# Tuning an antibody against a DUF2922 protein

A lone histidine sits at one edge of the binding site on this target, a bacterial DUF2922 domain-containing protein. Beyond it lie an acidic loop, helical stretches rich in glutamate and leucine, and a strand that mixes hydrophobic and polar side chains.

Target sequence: MGERRFFKVLVYEGGEEPKVEVTVPLKLAKWALKILPVVKGEVEKHADLDFESLKELLEEGFNELEELEPLDLVKVNDGDTRVRIAIE

Starting antibody Fv: VH: QVQLVQSGAEMKKPGASVKVSCKASGYTSTFFYIHWVRQAPGQGLEWMGWIYLKDGKTNYAQKFQDWVTMTRDTSINTAYMELRLRSDDTAVYYCARSLTGFLIGAGWDWGQGTLVTVSS VL: DIQMTQSPSFLSASVGDRVTITCRASQGIRSNLAWYQQKPGKAPKLLIYAADTLHRGVPSRFGGSGSGTEFTLTISSLQPEDFATYYCQQGRSLPWTFGPGTKVEIK

Modelled complex:
Amino acid sequence: MGERRFFKVLVYEGGEEPKVEVTVPLKLAKWALKILPVVKGEVEKHADLDFESLKELLEEGFNELEELEPLDLVKVNDGDTRVRIAIE
Amino acid sequence: QVQLVQSGAEMKKPGASVKVSCKASGYTSTFFYIHWVRQAPGQGLEWMGWIYLKDGKTNYAQKFQDWVTMTRDTSINTAYMELRLRSDDTAVYYCARSLTGFLIGAGWDWGQGTLVTVSS
Amino acid sequence: DIQMTQSPSFLSASVGDRVTITCRASQGIRSNLAWYQQKPGKAPKLLIYAADTLHRGVPSRFGGSGSGTEFTLTISSLQPEDFATYYCQQGRSLPWTFGPGTKVEIK
Repeated sequence: MGERRFFKVLVYEGGEEPKVEVTVPLKLAKWALKILPVVKGEVEKHADLDFESLKELLEEGFNELEELEPLDLVKVNDGDTRVRIAIE
Repeated sequence: QVQLVQSGAEMKKPGASVKVSCKASGYTSTFFYIHWVRQAPGQGLEWMGWIYLKDGKTNYAQKFQDWVTMTRDTSINTAYMELRLRSDDTAVYYCARSLTGFLIGAGWDWGQGTLVTVSS
Repeated sequence: DIQMTQSPSFLSASVGDRVTITCRASQGIRSNLAWYQQKPGKAPKLLIYAADTLHRGVPSRFGGSGSGTEFTLTISSLQPEDFATYYCQQGRSLPWTFGPGTKVEIK
């Protein structure tokens, strides 16, 4: 049974429902790159992250991403703001 | 299965250098970081720096800035840590992989460690 | 640099006990905190990241909480394989720094 793999971006602002919810098949993760700038500012307030390396991973390394077990690439909690960028 | 395999133990004198290798097998991408972390006998963990394998960009902890050089060979997915040794540098040196420079659980795999003993 | 401390440095516990370990940062690190388990002669093993998220394959008896400057690791029912040294690590800003460790031994 073939399990579909997904790339997810979730952003919460004070509620139980996400303000931003992007789920795409993992093979299409580079299309989700357009939303990275939306979350970059929030993530950078919390920790150092090299977004250029993350973009390279999603654009050019996605074949290898399909071989990875599910994982969180970025997880940020700051009061009411929560960000998750993940491979499932 | 990603596995980090490090070179074997070394015995050195103060003033010598050691070059420890860390080969990432089972993962063909170069889009990852190798961190180097050391642990002196009976002591805790100390982060030394990282190298991004794709482009060789490095970040060293200030304590090691003048003493460590991190390099890589992307053709064999291997990172190297070279350290100019002082008498207090006896430790197990670990490599660890992450997909981002961020402290997130993604891809944190550790090598088996390399004991470097510095004796006069 | 952000300094990390841990409490206690050492504890003695029995199988089945609830164990709590505290980690403090010298300045706010939000939720950028990881916990590692290390057994003698072995590399550290990631248990928890983002303060409260279990790494894959980690038993549910492990839990993490906290934000800002104070964090806890809890083992709800200690098992024989949990006797080890536990380290926290901050990932808010470089250089990454570790706590000094908490050794959990058999009572």

All structures and substitution effects here come from computer predictions, and none is measured. Numbering runs sequentially along each chain. Antibody residues are labelled heavy-chain or light-chain, and the residues they touch belong to the target. Each variant is built on the best design so far, called the reference.

## Asparagine in place of heavy-chain Tyr52 and Phe102, lysine in place of light-chain Tyr49

Q: Heavy-chain Tyr52 hydrogen-bonds to Glu56, heavy-chain Phe102 rests against Asp48 and Leu49, and light-chain Tyr49 hydrogen-bonds to Asp72. Which way does predicted affinity move with these substitutions?

A: Sharply downward. No reliable binding arrangement emerges. Losing three aromatic contacts probably removes too much support, though their individual costs cannot be separated.

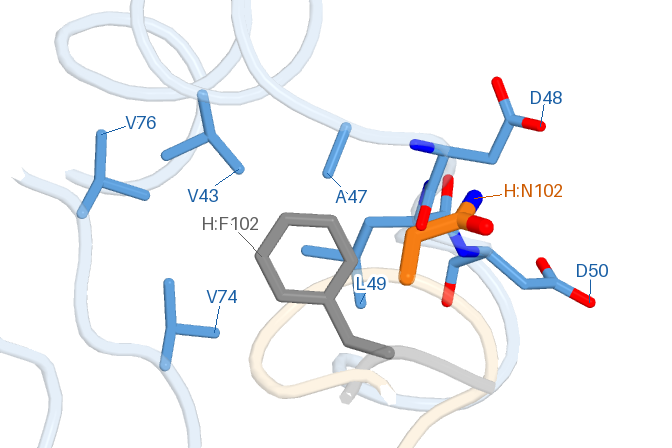
Asparagine (orange) in place of heavy-chain Phe102 (gray), overlaid on the earlier pose near target Asp48 and Leu49 (blue). Here and below, any dashes link polar atoms that lie close in one sampled model; the discussion ignores those that don't recur across predictions.

## Glutamate in place of heavy-chain Tyr33, tyrosine in place of heavy-chain Lys57 and light-chain Arg56

Q: Heavy-chain Tyr33 hydrogen-bonds to Asp50 and Ser53, heavy-chain Lys57 grazes Asp50, and light-chain Arg56 forms a salt bridge with Glu69. Does predicted binding go down after these substitutions?

A: Yes, it falls steeply, and the antibody cannot be placed with confidence. Removing two positive charges and adding a negative one plausibly suits this acidic surface poorly.

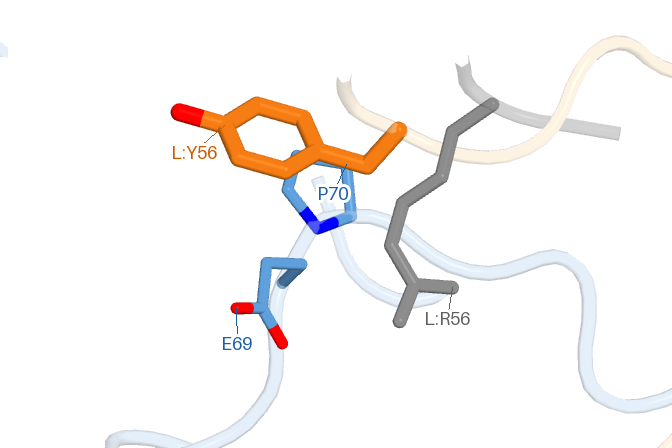
Tyrosine in place of light-chain Arg56, with target Glu69 and Pro70.

## Valine in place of heavy-chain Tyr27

Q: This CDR-H1 tyrosine lies against target Glu64 and Leu68. Is it true that valine would leave binding unaffected?

A: Yes, predicted binding is essentially unaffected, and the reference stays. Valine makes no lasting contact, which suggests that the ring contributes little here.

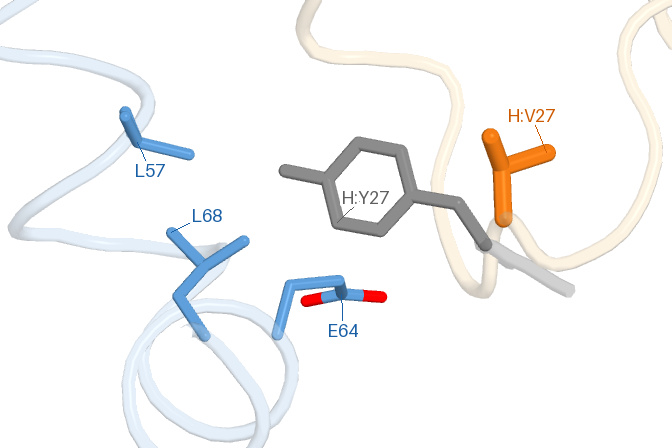
Valine in place of heavy-chain Tyr27, with target Leu57, Glu64 and Leu68.

## Lysine in place of light-chain Arg92

Q: This CDR-L3 arginine hydrogen-bonds to the target backbone at Lys45, His46 and Asp48. Does lysine bring about stronger binding?

A: No; modelled binding matches the reference, which is retained. Lysine keeps the charge but only brushes Asp48, so those hydrogen bonds appear dispensable.

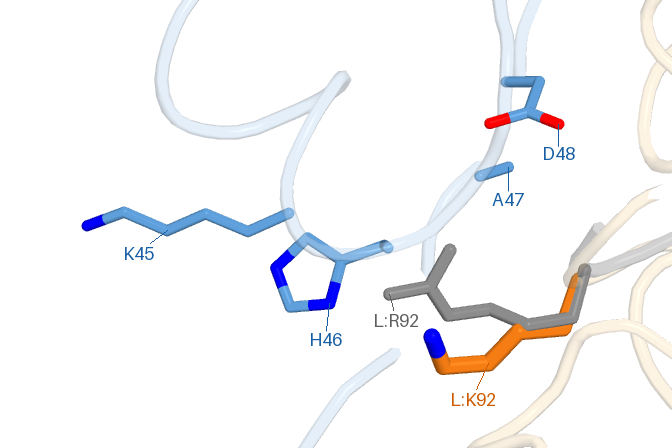
Lysine in place of light-chain Arg92, with target Lys45 through Asp48.

## Leucine in place of heavy-chain Phe102

Q: This CDR-H3 ring sits against target Asp48 and Leu49. Does leucine confer improved recognition?

A: No, predicted recognition worsens greatly, leaving no dependable pose. Hydrophobicity alone seems insufficient, and this version of the loop may need the ring's broad, flat shape.

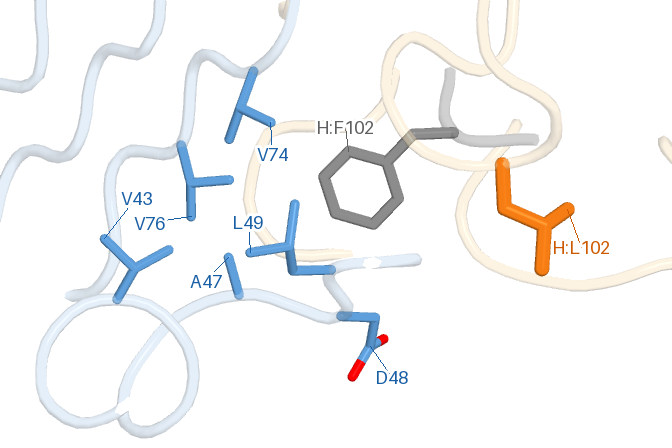
Leucine in place of heavy-chain Phe102, with target Asp48, Leu49 and Val74.

## Arginine in place of heavy-chain Tyr27, tyrosine in place of light-chain Arg92, valine in place of light-chain Leu94

Q: Heavy-chain Tyr27 touches Glu64 and Leu68, light-chain Arg92 contacts Lys45 through Asp48, and light-chain Leu94 grazes Asp48. Is predicted binding better after these substitutions, or not?

A: Not better; it is about unchanged, so none is kept. Heavy-chain Arg27 forms a salt bridge with Glu67, while neither new light-chain residue holds a contact. Gains and losses may cancel, or all may be small.

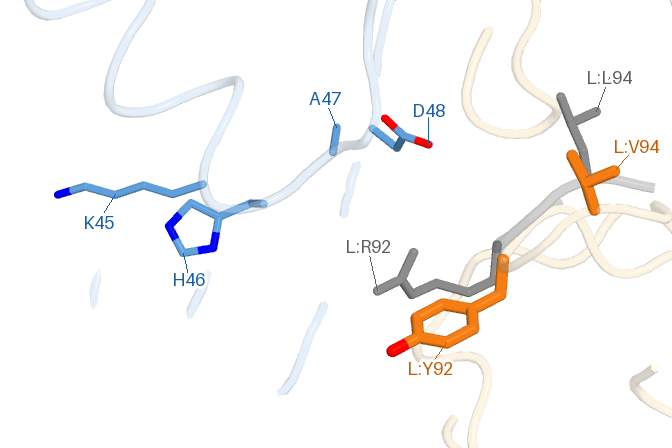
Tyrosine and valine in place of light-chain Arg92 and Leu94, with target Lys45 through Asp48.

## Threonine in place of heavy-chain Phe31

Q: This CDR-H1 ring covers target Glu56, Leu57, Glu60 and Gly61. In which direction does predicted affinity move with threonine?

A: Upward, and this variant becomes the reference. Threonine still touches the first three, while the backbones of heavy-chain Thr28 and Ser29 gain hydrogen bonds to Glu64. A smaller, polar residue may let the loop settle against the acidic helix.

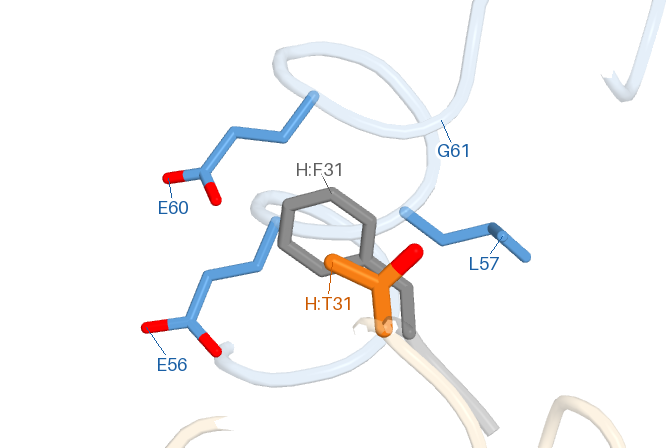
Threonine in place of heavy-chain Phe31, with target Glu56, Leu57, Glu60 and Gly61.

## Threonine in place of heavy-chain Phe102

Q: In the new reference, this ring still meets target Asp48 and Leu49. Is binding expected to go down with threonine?

A: Yes, a long way down. No convincing complex emerges. As with leucine, a smaller side chain apparently cannot stand in for the ring in these surroundings.

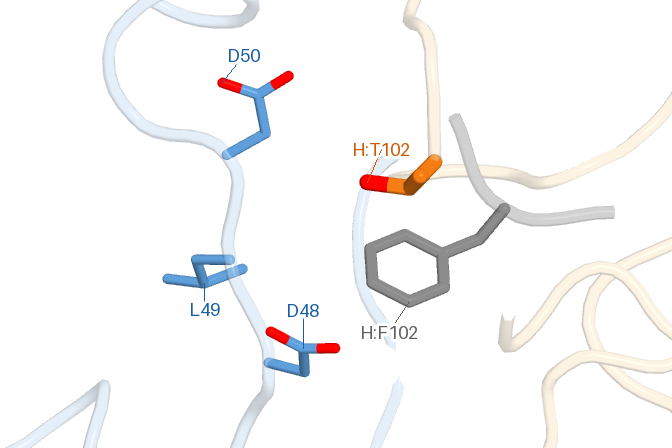
Threonine in place of heavy-chain Phe102, with target Asp48, Leu49 and Asp50.

## Arginine in place of heavy-chain Lys54, threonine in place of heavy-chain Phe102, leucine in place of light-chain Ser31

Q: Heavy-chain Lys54 pairs with Glu56 and Glu60, heavy-chain Phe102 touches Asp48 and Leu49, and light-chain Ser31 hydrogen-bonds to the Asn77 backbone. Would these substitutions leave binding unaffected?

A: No, predicted binding drops severely, and the pose becomes uncertain. The threonine was enough to do this alone, so little can be inferred about the other two.

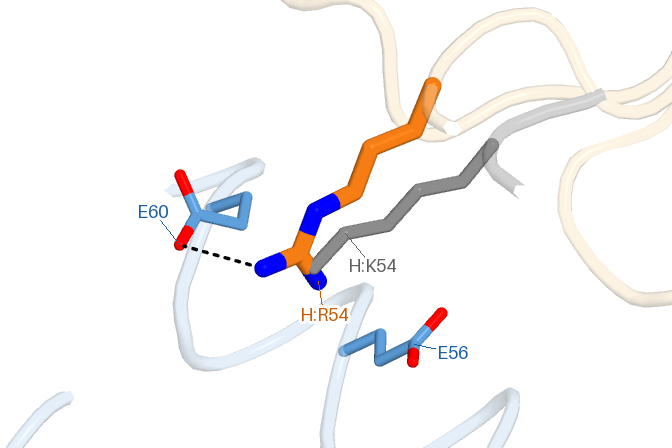
Arginine in place of heavy-chain Lys54, with target Glu56 and Glu60.

## Serine, threonine and asparagine in place of heavy-chain Thr28, Phe102 and Leu103

Q: Heavy-chain Thr28 hydrogen-bonds to Glu64, heavy-chain Phe102 leans on Asp48 and Leu49, and heavy-chain Leu103 has no regular partner. Do these substitutions bring about stronger binding than the reference?

A: Yes, stronger binding is predicted, and all three carry forward. Heavy-chain Ser28 hydrogen-bonds to Glu67, and heavy-chain Leu99 gains contact with Leu71. Neither new CDR-H3 residue touches the target consistently, so contacts do not explain why losing the ring is now tolerated. The neighbouring asparagine may reshape the loop, but no variant isolates it.

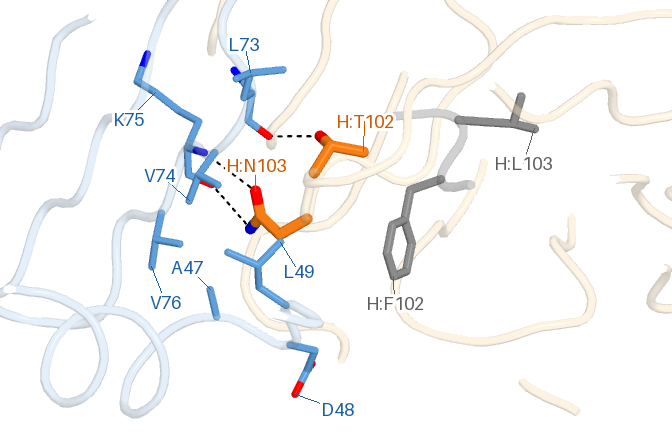
Threonine and asparagine in place of heavy-chain Phe102 and Leu103, with the old binder overlaid on the new pose near target Leu49, Leu73 and Val74.

## Leucine in place of heavy-chain Lys54, glutamine in place of light-chain Ser31, serine in place of light-chain Tyr49

Q: Heavy-chain Lys54 forms a salt bridge with Glu56, light-chain Ser31 skims Val76 and Asn77, and light-chain Tyr49 hydrogen-bonds to Asp72 from the framework. Does this variant recognize the target better?

A: No, computed recognition is far worse, with no trustworthy pose. Leucine cannot pair with a charge, and serine is probably too short to reach Asp72. Both variants that replace this tyrosine fare badly, though neither tests it alone.

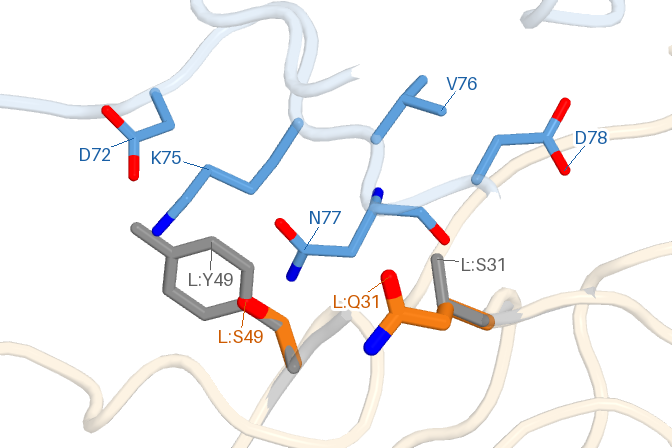
Serine and glutamine in place of light-chain Tyr49 and Ser31, overlaid on the earlier pose near target Asp72, Lys75 and Asn77.

## Arginine in place of heavy-chain Lys54

Q: This CDR-H2 lysine pairs with target Glu56. Is predicted binding better with arginine, or not?

A: Not better; it stays about level, and lysine remains. Arginine bridges both Glu56 and Glu60, but the extra salt bridge seems to add little, perhaps because the overall charge is the same.

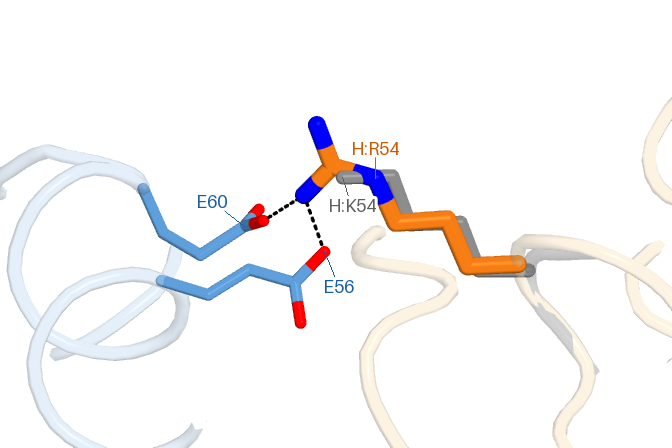
Arginine in place of heavy-chain Lys54, beside target Glu56 and Glu60.

## Methionine in place of heavy-chain Gly101

Q: This CDR-H3 glycine just reaches target Ser53. Which way does modelled affinity move with methionine?

A: Downward. Methionine only grazes Asp50, and contacts gained elsewhere do not compensate. The loop may depend on glycine's small size or backbone freedom.

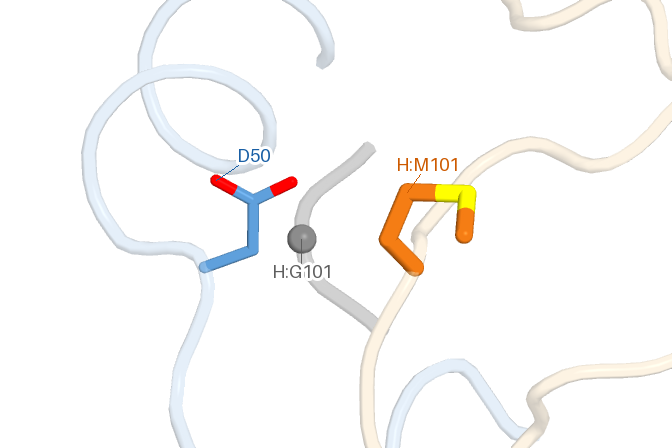
Methionine in place of heavy-chain Gly101, with the old binder overlaid on the new pose near target Asp50.

## Isoleucine in place of heavy-chain Thr102

Q: This threonine has no consistent target contact. Does predicted binding go down with isoleucine?

A: Yes, it goes down. Isoleucine lightly touches Asp48 and Asp50, while nearby heavy-chain residues gain contacts with Leu73. Both side chains branch near the backbone, so the lost hydroxyl or the added bulk near two acids may be responsible.

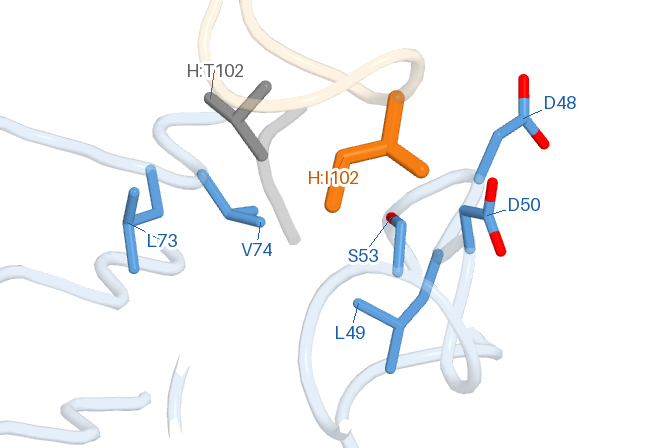
Isoleucine in place of heavy-chain Thr102, with the old binder overlaid on the new pose near target Asp48, Asp50 and Leu73.

## Proline in place of heavy-chain Thr100

Q: This CDR-H3 threonine only brushes target Ser53. Is it true that proline would leave binding unaffected?

A: No, predicted binding rises, and proline joins the reference. It makes only glancing contact with Ser53 and Leu57, but heavy-chain Trp108 now rests on Leu71. Proline restricts the backbone and may hold the loop in a favorable shape.

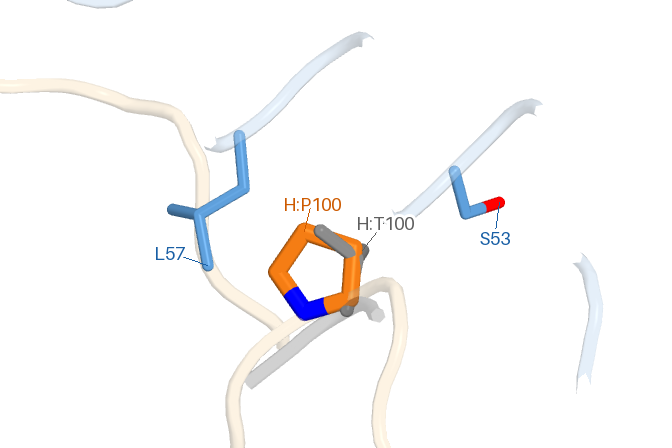
Proline in place of heavy-chain Thr100, with target Ser53 and Leu57.

## Lysine, histidine and threonine in place of heavy-chain Tyr27, Tyr52 and Leu99

Q: Heavy-chain Tyr27 touches Glu67 and Leu68, heavy-chain Tyr52 hydrogen-bonds to Glu56, and heavy-chain Leu99 nestles against Leu68 and Leu71. Do these substitutions strengthen binding?

A: No, predicted binding weakens. The pose shifts: lysine pairs with Glu64, histidine scarcely reaches Ser53 and Glu56, and threonine meets Leu71 and Leu73. Lost hydrogen bonds to Glu56 and Glu67 may contribute, but no single substitution can be blamed.

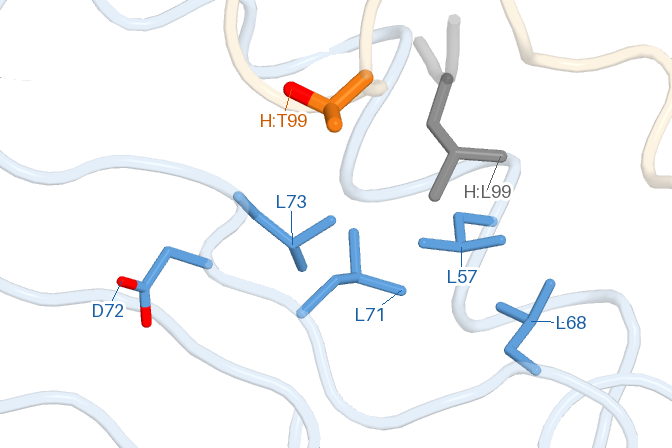
Threonine in place of heavy-chain Leu99, with target Leu68, Leu71 and Leu73.

## Isoleucine in place of heavy-chain Thr31

Q: This threonine now touches target Leu57 and hydrogen-bonds to Glu60. Does isoleucine improve recognition?

A: No, predicted recognition becomes much worse. Isoleucine lies against Glu56, Leu57 and Glu60 but has no hydroxyl, and heavy-chain Ser29 also loses its bond to Glu60. Since threonine outperforms phenylalanine too, this position appears to favor a small hydrogen-bond donor.

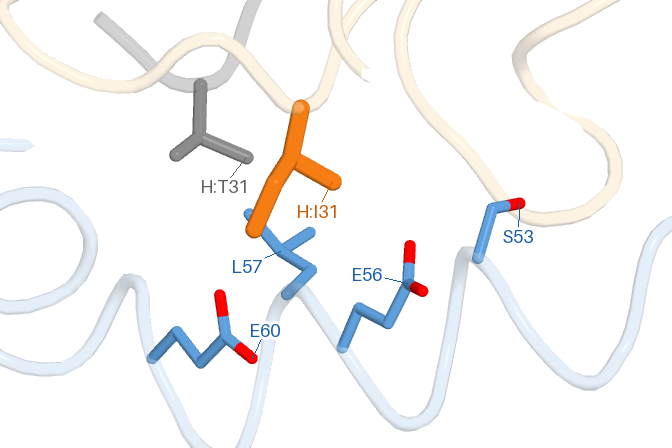
Isoleucine in place of heavy-chain Thr31, with target Glu56, Leu57 and Glu60.

## Serine in place of heavy-chain Gly101

Q: This glycine now lightly touches target Leu49, Asp50, Ser53, Leu54, Leu73 and Val74. Is binding better with serine, or not?

A: It is not; the prediction is far worse, even though serine hydrogen-bonds to the backbone of Asp50, Ser53 and Leu54. Together with the methionine result, this suggests that a side chain here crowds the site or strains the loop, at a cost that new bonds do not repay.

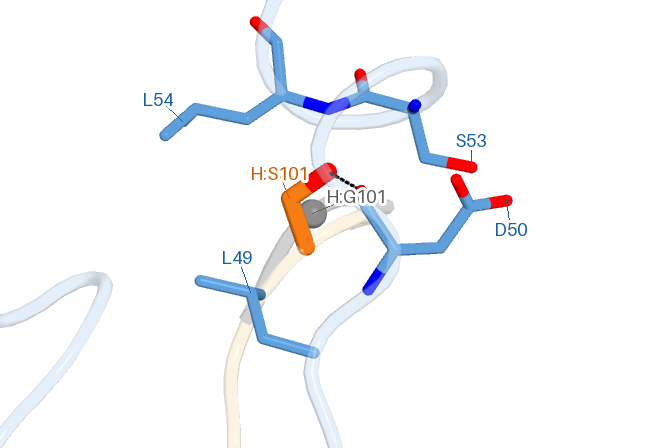
Serine in place of heavy-chain Gly101, with target Leu49, Asp50, Ser53 and Leu54.

## What this target wants from a binder

The best design is the variant that introduces proline, and it is predicted to bind far better than the start. Its substitutions are all heavy-chain: serine in place of Thr28, threonine in place of Phe31, proline in place of Thr100, threonine in place of Phe102 and asparagine in place of Leu103.

Final sequence: VH: QVQLVQSGAEMKKPGASVKVSCKASGYSSTTFYIHWVRQAPGQGLEWMGWIYLKDGKTNYAQKFQDWVTMTRDTSINTAYMELRLRSDDTAVYYCARSLPGTNIGAGWDWGQGTLVTVSS VL: DIQMTQSPSFLSASVGDRVTITCRASQGIRSNLAWYQQKPGKAPKLLIYAADTLHRGVPSRFGGSGSGTEFTLTISSLQPEDFATYYCQQGRSLPWTFGPGTKVEIK

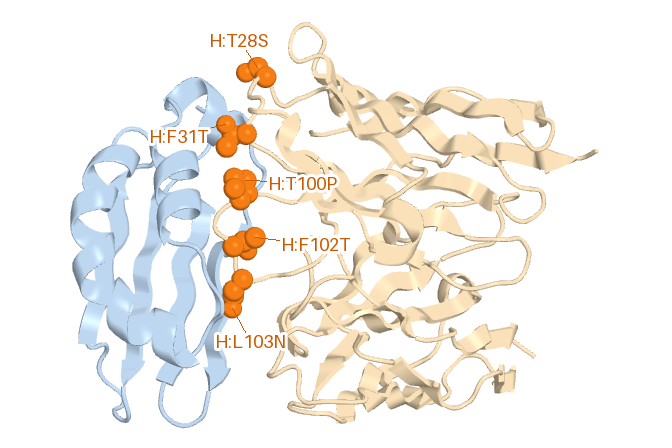
The final complex, with the target pale blue, the binder pale orange and side chains that differ from the start as orange spheres.

Along the target's acidic helical surface, the predictions favor small hydroxyl side chains: heavy-chain Thr31 and Ser29 bond to Glu60, and heavy-chain Ser28 to Glu67. Heavy-chain Tyr52 and Lys54 engage Glu56, with arginine serving about as well as the lysine.

At the target's strand, the favored design sets hydrophobic heavy-chain Leu99 and Trp108 against Leu71, while light-chain Tyr49 bonds to Asp72. In this final pose, heavy-chain Thr102 and Asn103 hydrogen-bond to the strand's backbone, probably helped by the loop shape of heavy-chain Pro100 and Gly101. Heavy-chain Tyr27 and light-chain Arg92 appear more tolerant of change.

The predictions disfavor hydrophobic bulk at heavy-chain position 31, a side chain at heavy-chain position 101, and combined substitutions that strip away partners of the target's acids. They also disfavor replacing heavy-chain Phe102 alone: threonine succeeds there only alongside heavy-chain Ser28 and Asn103.